Editing a nanobody against a succinyltransferase

The target is 2,3,4,5-tetrahydropyridine-2,6-dicarboxylate N-succinyltransferase from unclassified Acidobacteriota, possibly a single domain of it.

Target sequence: MHLSAGSQIGGVLEPVGALPVIVEDDVLIGGNCGLYEGTVLKQRAMIGAGTILTGSTPLYDLVRGEVYRMEGDAPLVIPSDVVVVPGSRAIAAGQGKQWDISIYTPVIKYRDSKTGLSIRLEELLR

Starting nanobody, numbered sequentially along the chain: QVQLQESGGGSVQAGGSLKLSCAASGRPLSLLTVGWFRQAPGQDREFVATIATNGWTHYADSVKGRFTISRDNAKNTGYLQMNSLKPEDTAVYYCAAVRPGGTISVRANLYWGQGTQVTVSS

Predicted complex (target, then binder):
């Protein structure tokens, strides 16, 4: 695990729960990230600068077209060999839609350990 | 404040089984997330498995389906059942623990045991 400046693991956004933060081997974490309780980062995941991961924030997989969430007592799992970056989703109803506001959500931008490693390093070191 | 002692290591043939124990003292194990890590010669320590205070478990891909983490809070002891062992599983195995909501990672400030050797011959 490599943790860059301004990044934080654990402890502030929710009451202390039973679930840990799990960071598996060879995970790279860019600057100014927050990794909070109820998240699992599987091996070789790369977390781009400015990414916030909580159990309450959905993770949008742009490669497979899937959305991952914490479910019951199971944490949010970030798959191995992905690159996660900050993203946003449009608010679909109510005042947020009327104001054309988007809300932060993390996204999987790349999958596959062999593709984009040099690009990922540049994004993470910022 | 927390002391962990592993036992149950040894030598087995490939395909065999071992069960590791992690006896805890100083604090109730029911208040701790328990993990197992391993370190092969010349390699960095790596994550194997964890069990949260609510019983949720997580495994490294390399051991999933072969290893089972458990604990007995009444005996204040964690366990790692290792089945279908391979020569690649040869390592010193470490029990580790952290408060609920803490981080399970090789680089976190965990309570660590002293380790127990597991050797799997081909």
């Amino acid at each position: 695990m490599h943790l860059s400046a301004g990044s934080q693991i654990g402890g502030v956004l929710e009451p202390v729960g039973a679930l840990p933060v799990i960071v598996e081997d060879d995970v790279l974490i860019g600057g100014n990230c927050g990794l909070y309780e109820g998240t699992v980062l599987k091996q070789r995941a790369m977390i781009g600068a400015g990414t916030i991961l909580t159990g309450s924030t959905p993770l949008y997989d742009l490669v497979r077209g899937e959305v991952y969430r914490m479910e019951g007592d199971a944490p949010l799992v970030i798959p191995s060999d992905v690159v996660v970056v900050p993203g946003s989703r449009a608010i679909a109803a109510g005042q947020g839609k009327q104001w054309d506001i988007s809300i932060y959500t993390p996204v999987i931008k790349y999958r596959d350990s062999k593709t984009g490693l040099s690009i990922r390093l540049e994004e993470l070191l910022r | 404040q927390v002391q962990l002692q592993e036992s149950g290591g040894g030598s087995v043939q490939a395909g065999g089984s071992l069960k590791l124990s992690c006896a805890a003292s100083g604090r109730p194990l029911s208040l701790l997330t328990v993990g197992w890590f391993r370190q092969a010669p010349g390699q960095d320590r790596e994550f194997v498995a964890t069990i949260a205070t609510n019983g949720w478990t997580h495994y490294a891909d390399s051991v999933k389906g072969r290893f089972t983490i458990s604990r007995d809070n009444a005996k204040n002891t964690g366990y790692l059942q290792m089945n279908s062992l391979k020569p690649e599983d040869t390592a010193v195995y470490y029990c580790a623990a952290v408060r609920p909501g803490g981080t399970i990672s090789v680089r976190a400030n965990l309570y660590w045991g002293q380790g127990t050797q597991v050797t799997v011959s081909s």

All structures and effects described here are computed predictions, not measurements.

The first mutant is G101F. The binder's Gly101, in CDR3, lies lightly against target residues Gly17 to Val21 and Glu37. Predicted binding is greatly reduced relative to the starting design, which remains the incumbent, the best design so far. No reliable complex emerges, perhaps because a phenyl ring cannot fit where the loop runs so close to the target.

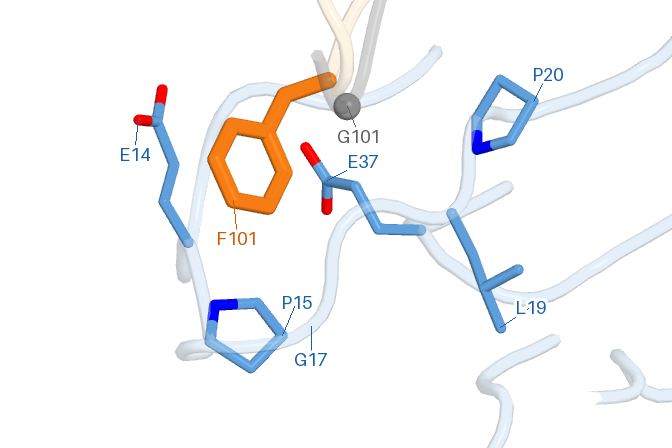
G101F near target Leu19, Pro20 and Glu37, with the old side chain gray, the new one orange and target residues blue. Each close-up shows one of several predicted models, with close polar atoms joined by dashes; the discussion ignores those that don't recur across predictions.

G102L/T103G/S105T alters more of CDR3. Gly102 forms a backbone hydrogen bond with target Val21, Thr103 packs against target Ile9, and Ser105 grazes target Met1 and Val23. Predicted binding falls sharply, and the docking becomes uncertain. Leucine may disturb the backbone pairing while glycine gives up the Ile9 contact, but the effects cannot be separated.

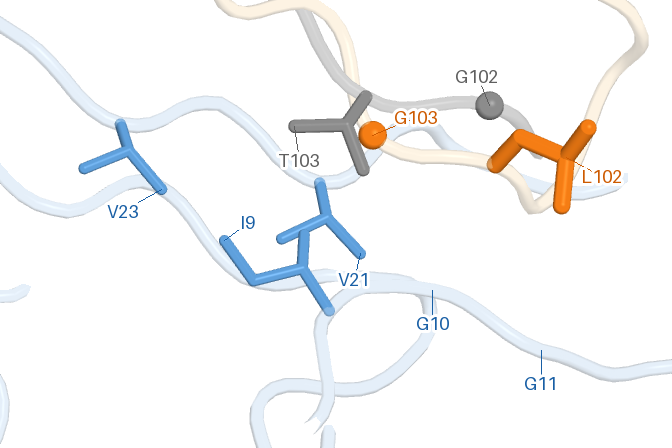
G102L and T103G near target Ile9, Val21 and Val23.

In P100L/G101K/G102D, Pro100, which skims target Val16 to Ala18, is replaced along with both neighboring glycines. The result is a large reduction in predicted binding, with no dependable pose. Three larger side chains, two of them charged, may be too much for a closely fitted loop.

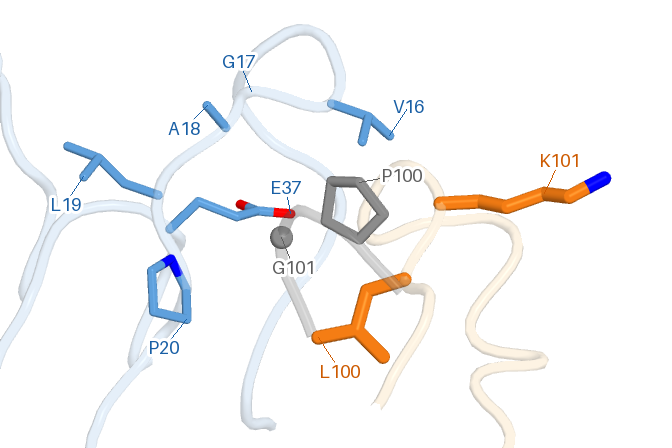
P100L and G101K, overlaid on the earlier pose, near target Val16 to Pro20 and Glu37.

I104P replaces a CDR3 residue whose backbone hydrogen-bonds to target Val21 and Val23. Predicted binding is much reduced, and the mutant finds no settled position. Proline lacks an amide hydrogen and restricts the backbone, so it probably breaks this strand-like pairing.

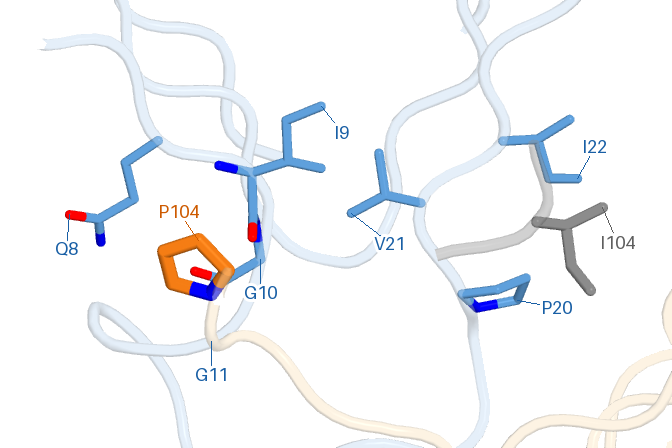
I104P, overlaid on the earlier pose, near target Ile9, Val21 and Ile22.

T33V edits the CDR1 threonine that rests on target Pro20. Predicted binding is essentially unchanged, and the incumbent stays. Valine has nearly the same shape and makes the same contact, which suggests that the hydroxyl matters little here.

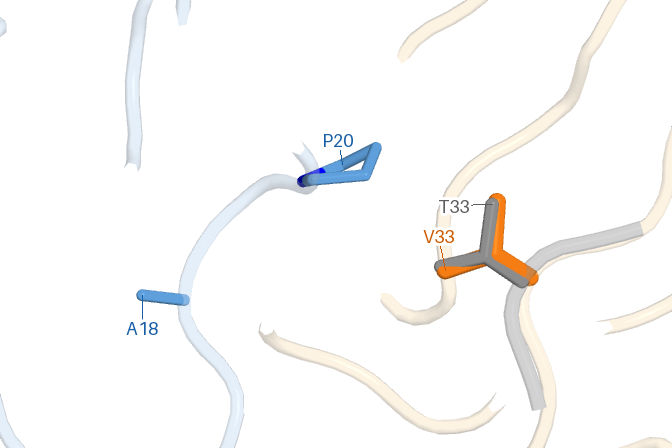
T33V beside target Ala18 and Pro20.

S105Q lengthens the serine that sits at the edge of target Met1 and Val23. This mutant shows reduced predicted binding. Gln105 packs against both residues, but the binder's Arg107 loses its packing on Met1 and its hydrogen bond to that residue's backbone. The new contact seems to come at a neighbor's expense.

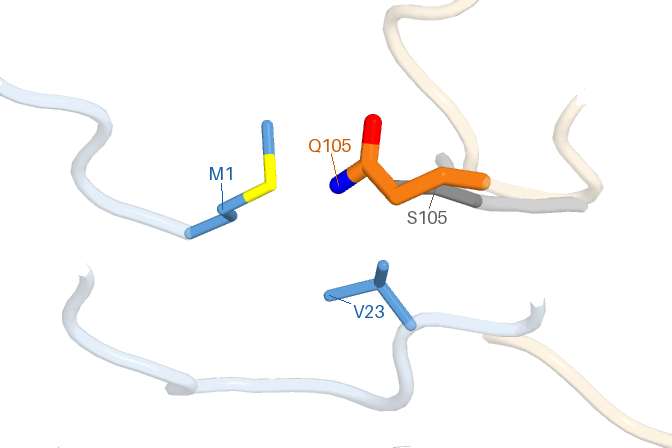
S105Q beside target Met1 and Val23.

T50D/G102E/S105G changes Thr50, which packs on target Ile22 from CDR2, together with the Val21 partner Gly102 and the lightly engaged Ser105. Predicted binding drops steeply, leaving no credible pose. A carboxylate against isoleucine would be costly to strip of water, though the CDR3 edits could equally be responsible.

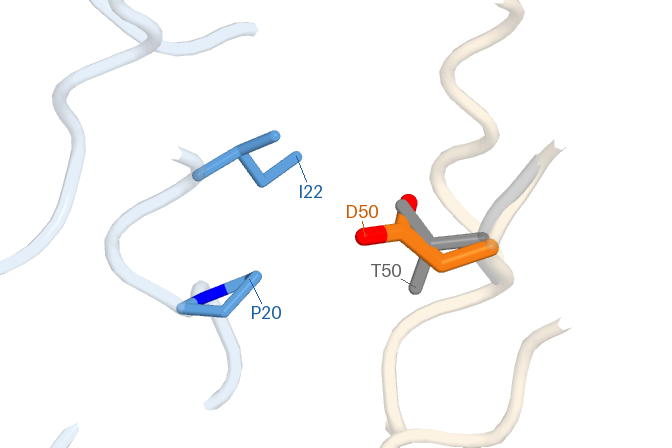
T50D, overlaid on the earlier pose, near target Pro20 and Ile22.

T50E/G102S/S105T revisits those three positions and their contacts with target Ile22, Val21, Met1 and Val23. Again predicted binding is greatly reduced and the placement unreliable. Even serine may be unwelcome at position 102, but the acid introduced beside Ile22 offers a second explanation.

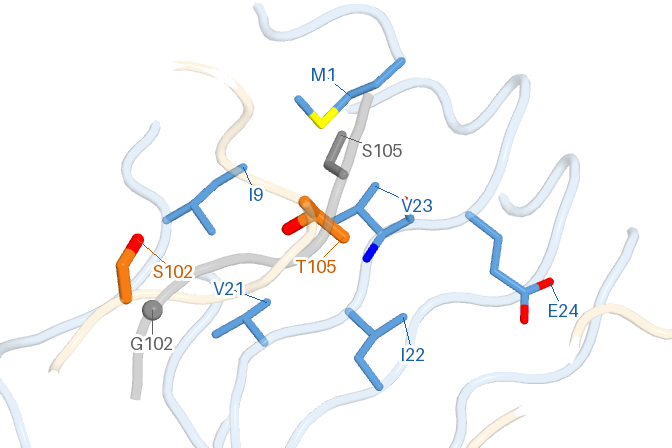
G102S and S105T, overlaid on the earlier pose, near target Met1, Val21 and Val23.

Y59F/P100A/G101P replaces three residues that make only glancing contacts: Tyr59 with target Glu24 and Lys42, Pro100 with Val16 to Ala18, and Gly101 with Gly17 to Val21 and Glu37. Predicted binding improves, and this mutant becomes the incumbent. Pro101 packs on target Val16, Ala18, Leu19 and Glu37, while Phe59 remains peripheral, Ala100 has no steady contact, and the binder's Arg107 loses its hydrogen bond to Met1. A compact ring may fill space that phenylalanine could not use, although no edit is tested alone.

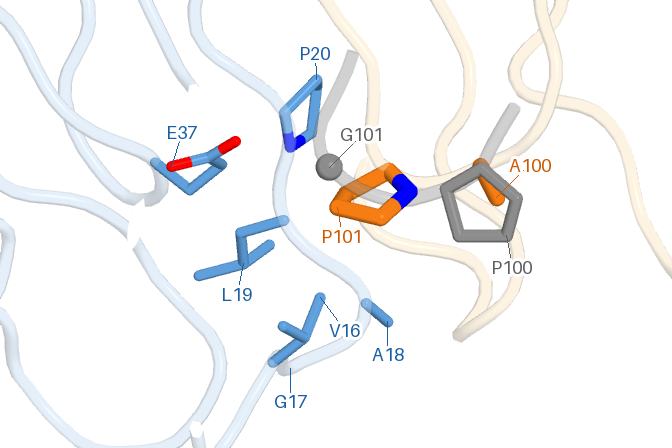
G101P and P100A near target Val16, Ala18, Leu19 and Glu37.

T53Y/G102I/S105W enlarges Thr53, which brushes target Ala18, as well as Gly102 opposite Val21 and Ser105 near Met1 and Val23. Against the new incumbent, predicted binding is heavily reduced. No convincing complex forms, and crowding at any of the three sites could be the cause.

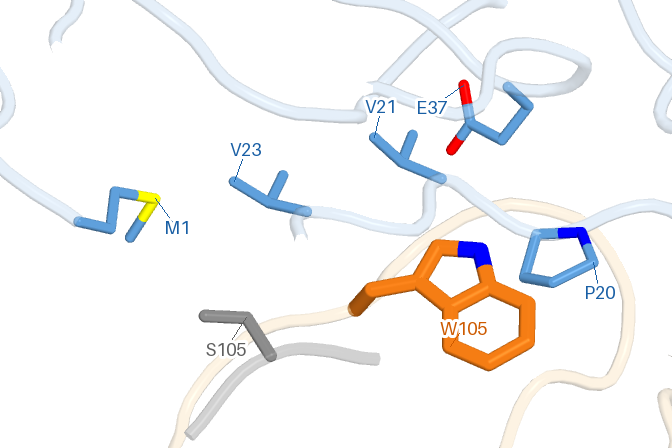
S105W, overlaid on the earlier pose, near target Met1, Val21 and Val23.

A52Y edits a CDR2 alanine in faint contact with target Ala18, Leu19 and Pro20. A large loss of predicted binding follows, with no trustworthy pose. The likely reason is lack of room: a light contact need not mean an empty pocket.

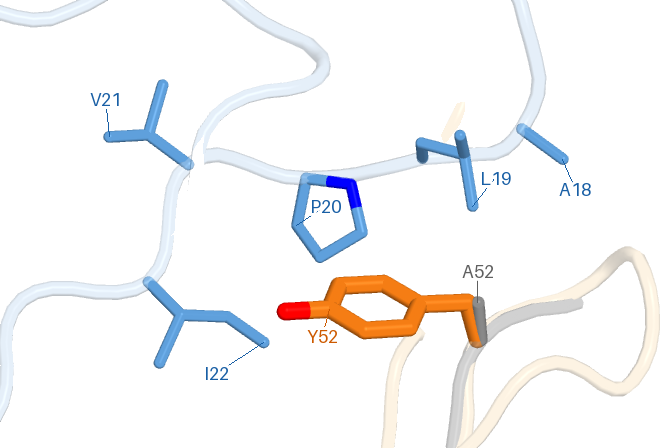
A52Y, overlaid on the earlier pose, near target Ala18, Leu19 and Pro20.

W56Y replaces the CDR2 tryptophan that in the incumbent lies across target Leu19, Ile22, Val40, Ala74 and Pro75. Predicted binding is improved, and the edit is carried forward. Tyr56 packs only on Leu19 and Pro75, so the contacts do not explain the gain. The smaller ring may simply let the surrounding interface settle more comfortably.

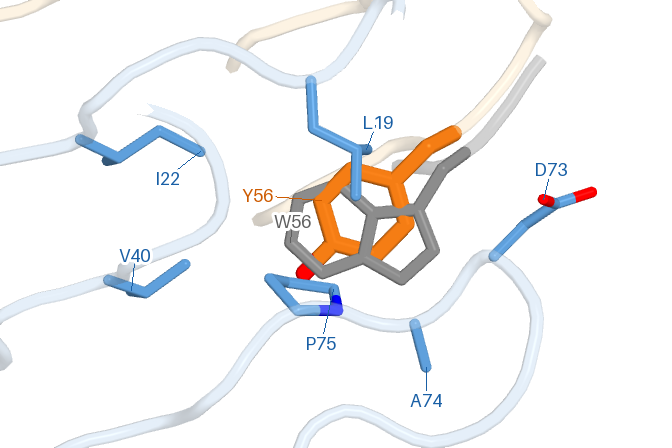
W56Y among target Leu19, Ile22, Val40, Ala74 and Pro75.

N54S/Y56L/R107L changes that tyrosine, with its Leu19 and Pro75 contacts, along with Asn54, which packs on target Ala18, and Arg107, which packs on target Met1. Predicted binding is far lower, and the pose is no longer well defined. Leucine may be a poor substitute for a flat ring against proline, but the other edits may contribute as much.

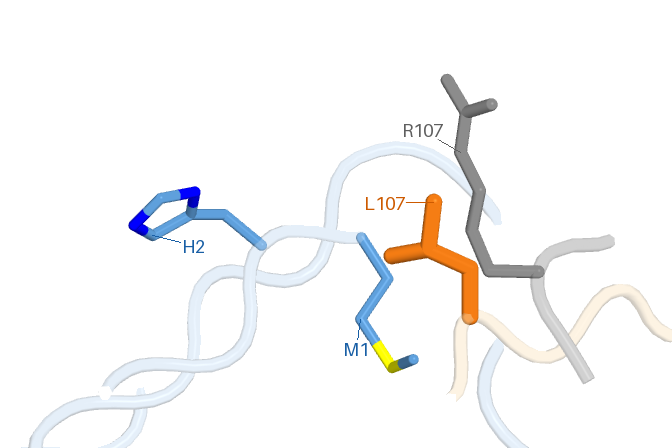
R107L beside target Met1 and His2.

H58E/P101A/R107N also spans CDR2 and CDR3. His58 packs on target Ile22 and Val40 and hydrogen-bonds to Glu24, Pro101 now touches target Pro15, Ala18 and Glu37, and Arg107 lies on Met1. With improved predicted binding, this mutant takes over as incumbent. Glu58 keeps the Val40 contact and forms a salt bridge with target Lys42, despite the like charge of Glu24 nearby. Ala101 makes a backbone hydrogen bond to target Glu14, and Asn107 both packs on Met1 and bonds to its backbone.

Other binder residues adjust. Ala52 now packs on target Pro20, Asn54 trades Ala18 for a hydrogen bond to the Asp73 backbone, Tyr56 trades Leu19 for Ala74, and Phe47 loses Ile22. The new polar contacts plausibly outweigh the lost packing, but the credit belongs to the three edits as a set.

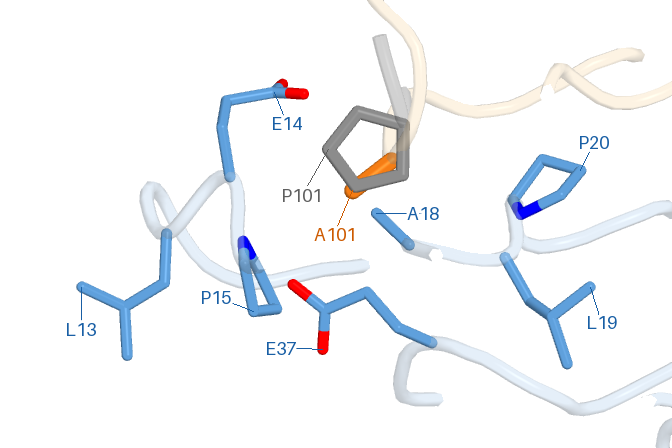
P101A near target Glu14, Pro15, Ala18 and Glu37.

N54M/R99F/G102F replaces Asn54, bonded to the target's Asp73 backbone, Gly102, paired with Val21, and Arg99, which forms a salt bridge with target Glu14 and a hydrogen bond to the Gly11 backbone. Predicted binding is greatly reduced, with no secure docking. Neither methionine nor phenylalanine can reproduce those side-chain bonds, and a ring at position 102 may add strain.

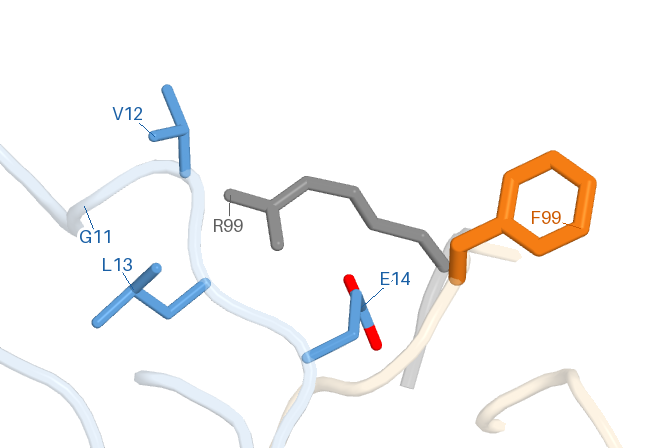
R99F, overlaid on the earlier pose, near target Gly11 to Glu14.

The incumbent is therefore the best design overall. It differs from the start by W56Y/H58E/Y59F/P100A/G101A/R107N, has a confidently modelled interface, and shows greatly improved predicted binding.

Final sequence: QVQLQESGGGSVQAGGSLKLSCAASGRPLSLLTVGWFRQAPGQDREFVATIATNGYTEFADSVKGRFTISRDNAKNTGYLQMNSLKPEDTAVYYCAAVRAAGTISVNANLYWGQGTQVTVSS

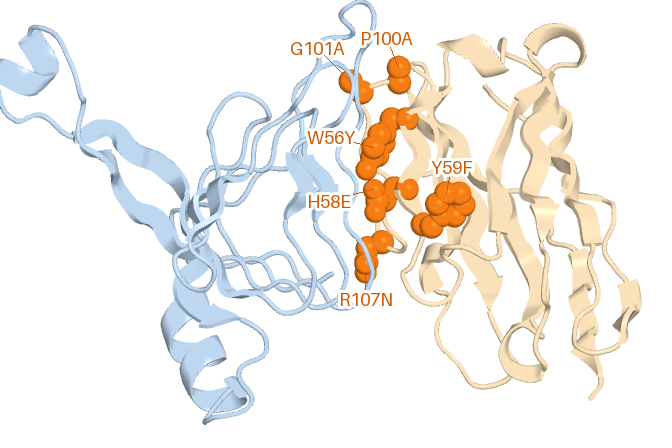
The final complex, with the target pale blue, the binder pale orange and side chains that differ from the start as orange spheres.

The predictions favor a binder whose CDR3 pairs backbone to backbone with this target, through Gly102 and Ile104 against target Val21 and Val23, with Thr103 resting on target Ile9. Proline at 104 is to be avoided. Glycine is the safest choice at 102, since every mutant that replaces it fares much worse, although each carries other edits too. Position 101 accommodates compact residues, alanine or proline, but not phenylalanine. In the best model, target Glu14 is held by Arg99 and the backbones of Ala100 and Ala101, while Ser105 and Asn107 share target Met1, an arrangement that glutamine at 105 may disrupt.

Outside CDR3, the predictions favor modest side chains against the target's nonpolar surface: threonine or valine at 33 and alanine at 52 on Pro20, and threonine at 50 on Ile22, where acids appear only in poorly performing mutants. Tyrosine is preferred to tryptophan at 56, by target Ala74 and Pro75, but appears too large at 52. The best model also places the Phe47 backbone against target Asp25, Asn54 against the Asp73 backbone, and the acids Glu58 and Asp61 around Lys42. Overall, the predictions favor keeping backbone hydrogen bonds, matching the target's charged residues, and avoiding bulk where the chains already lie close.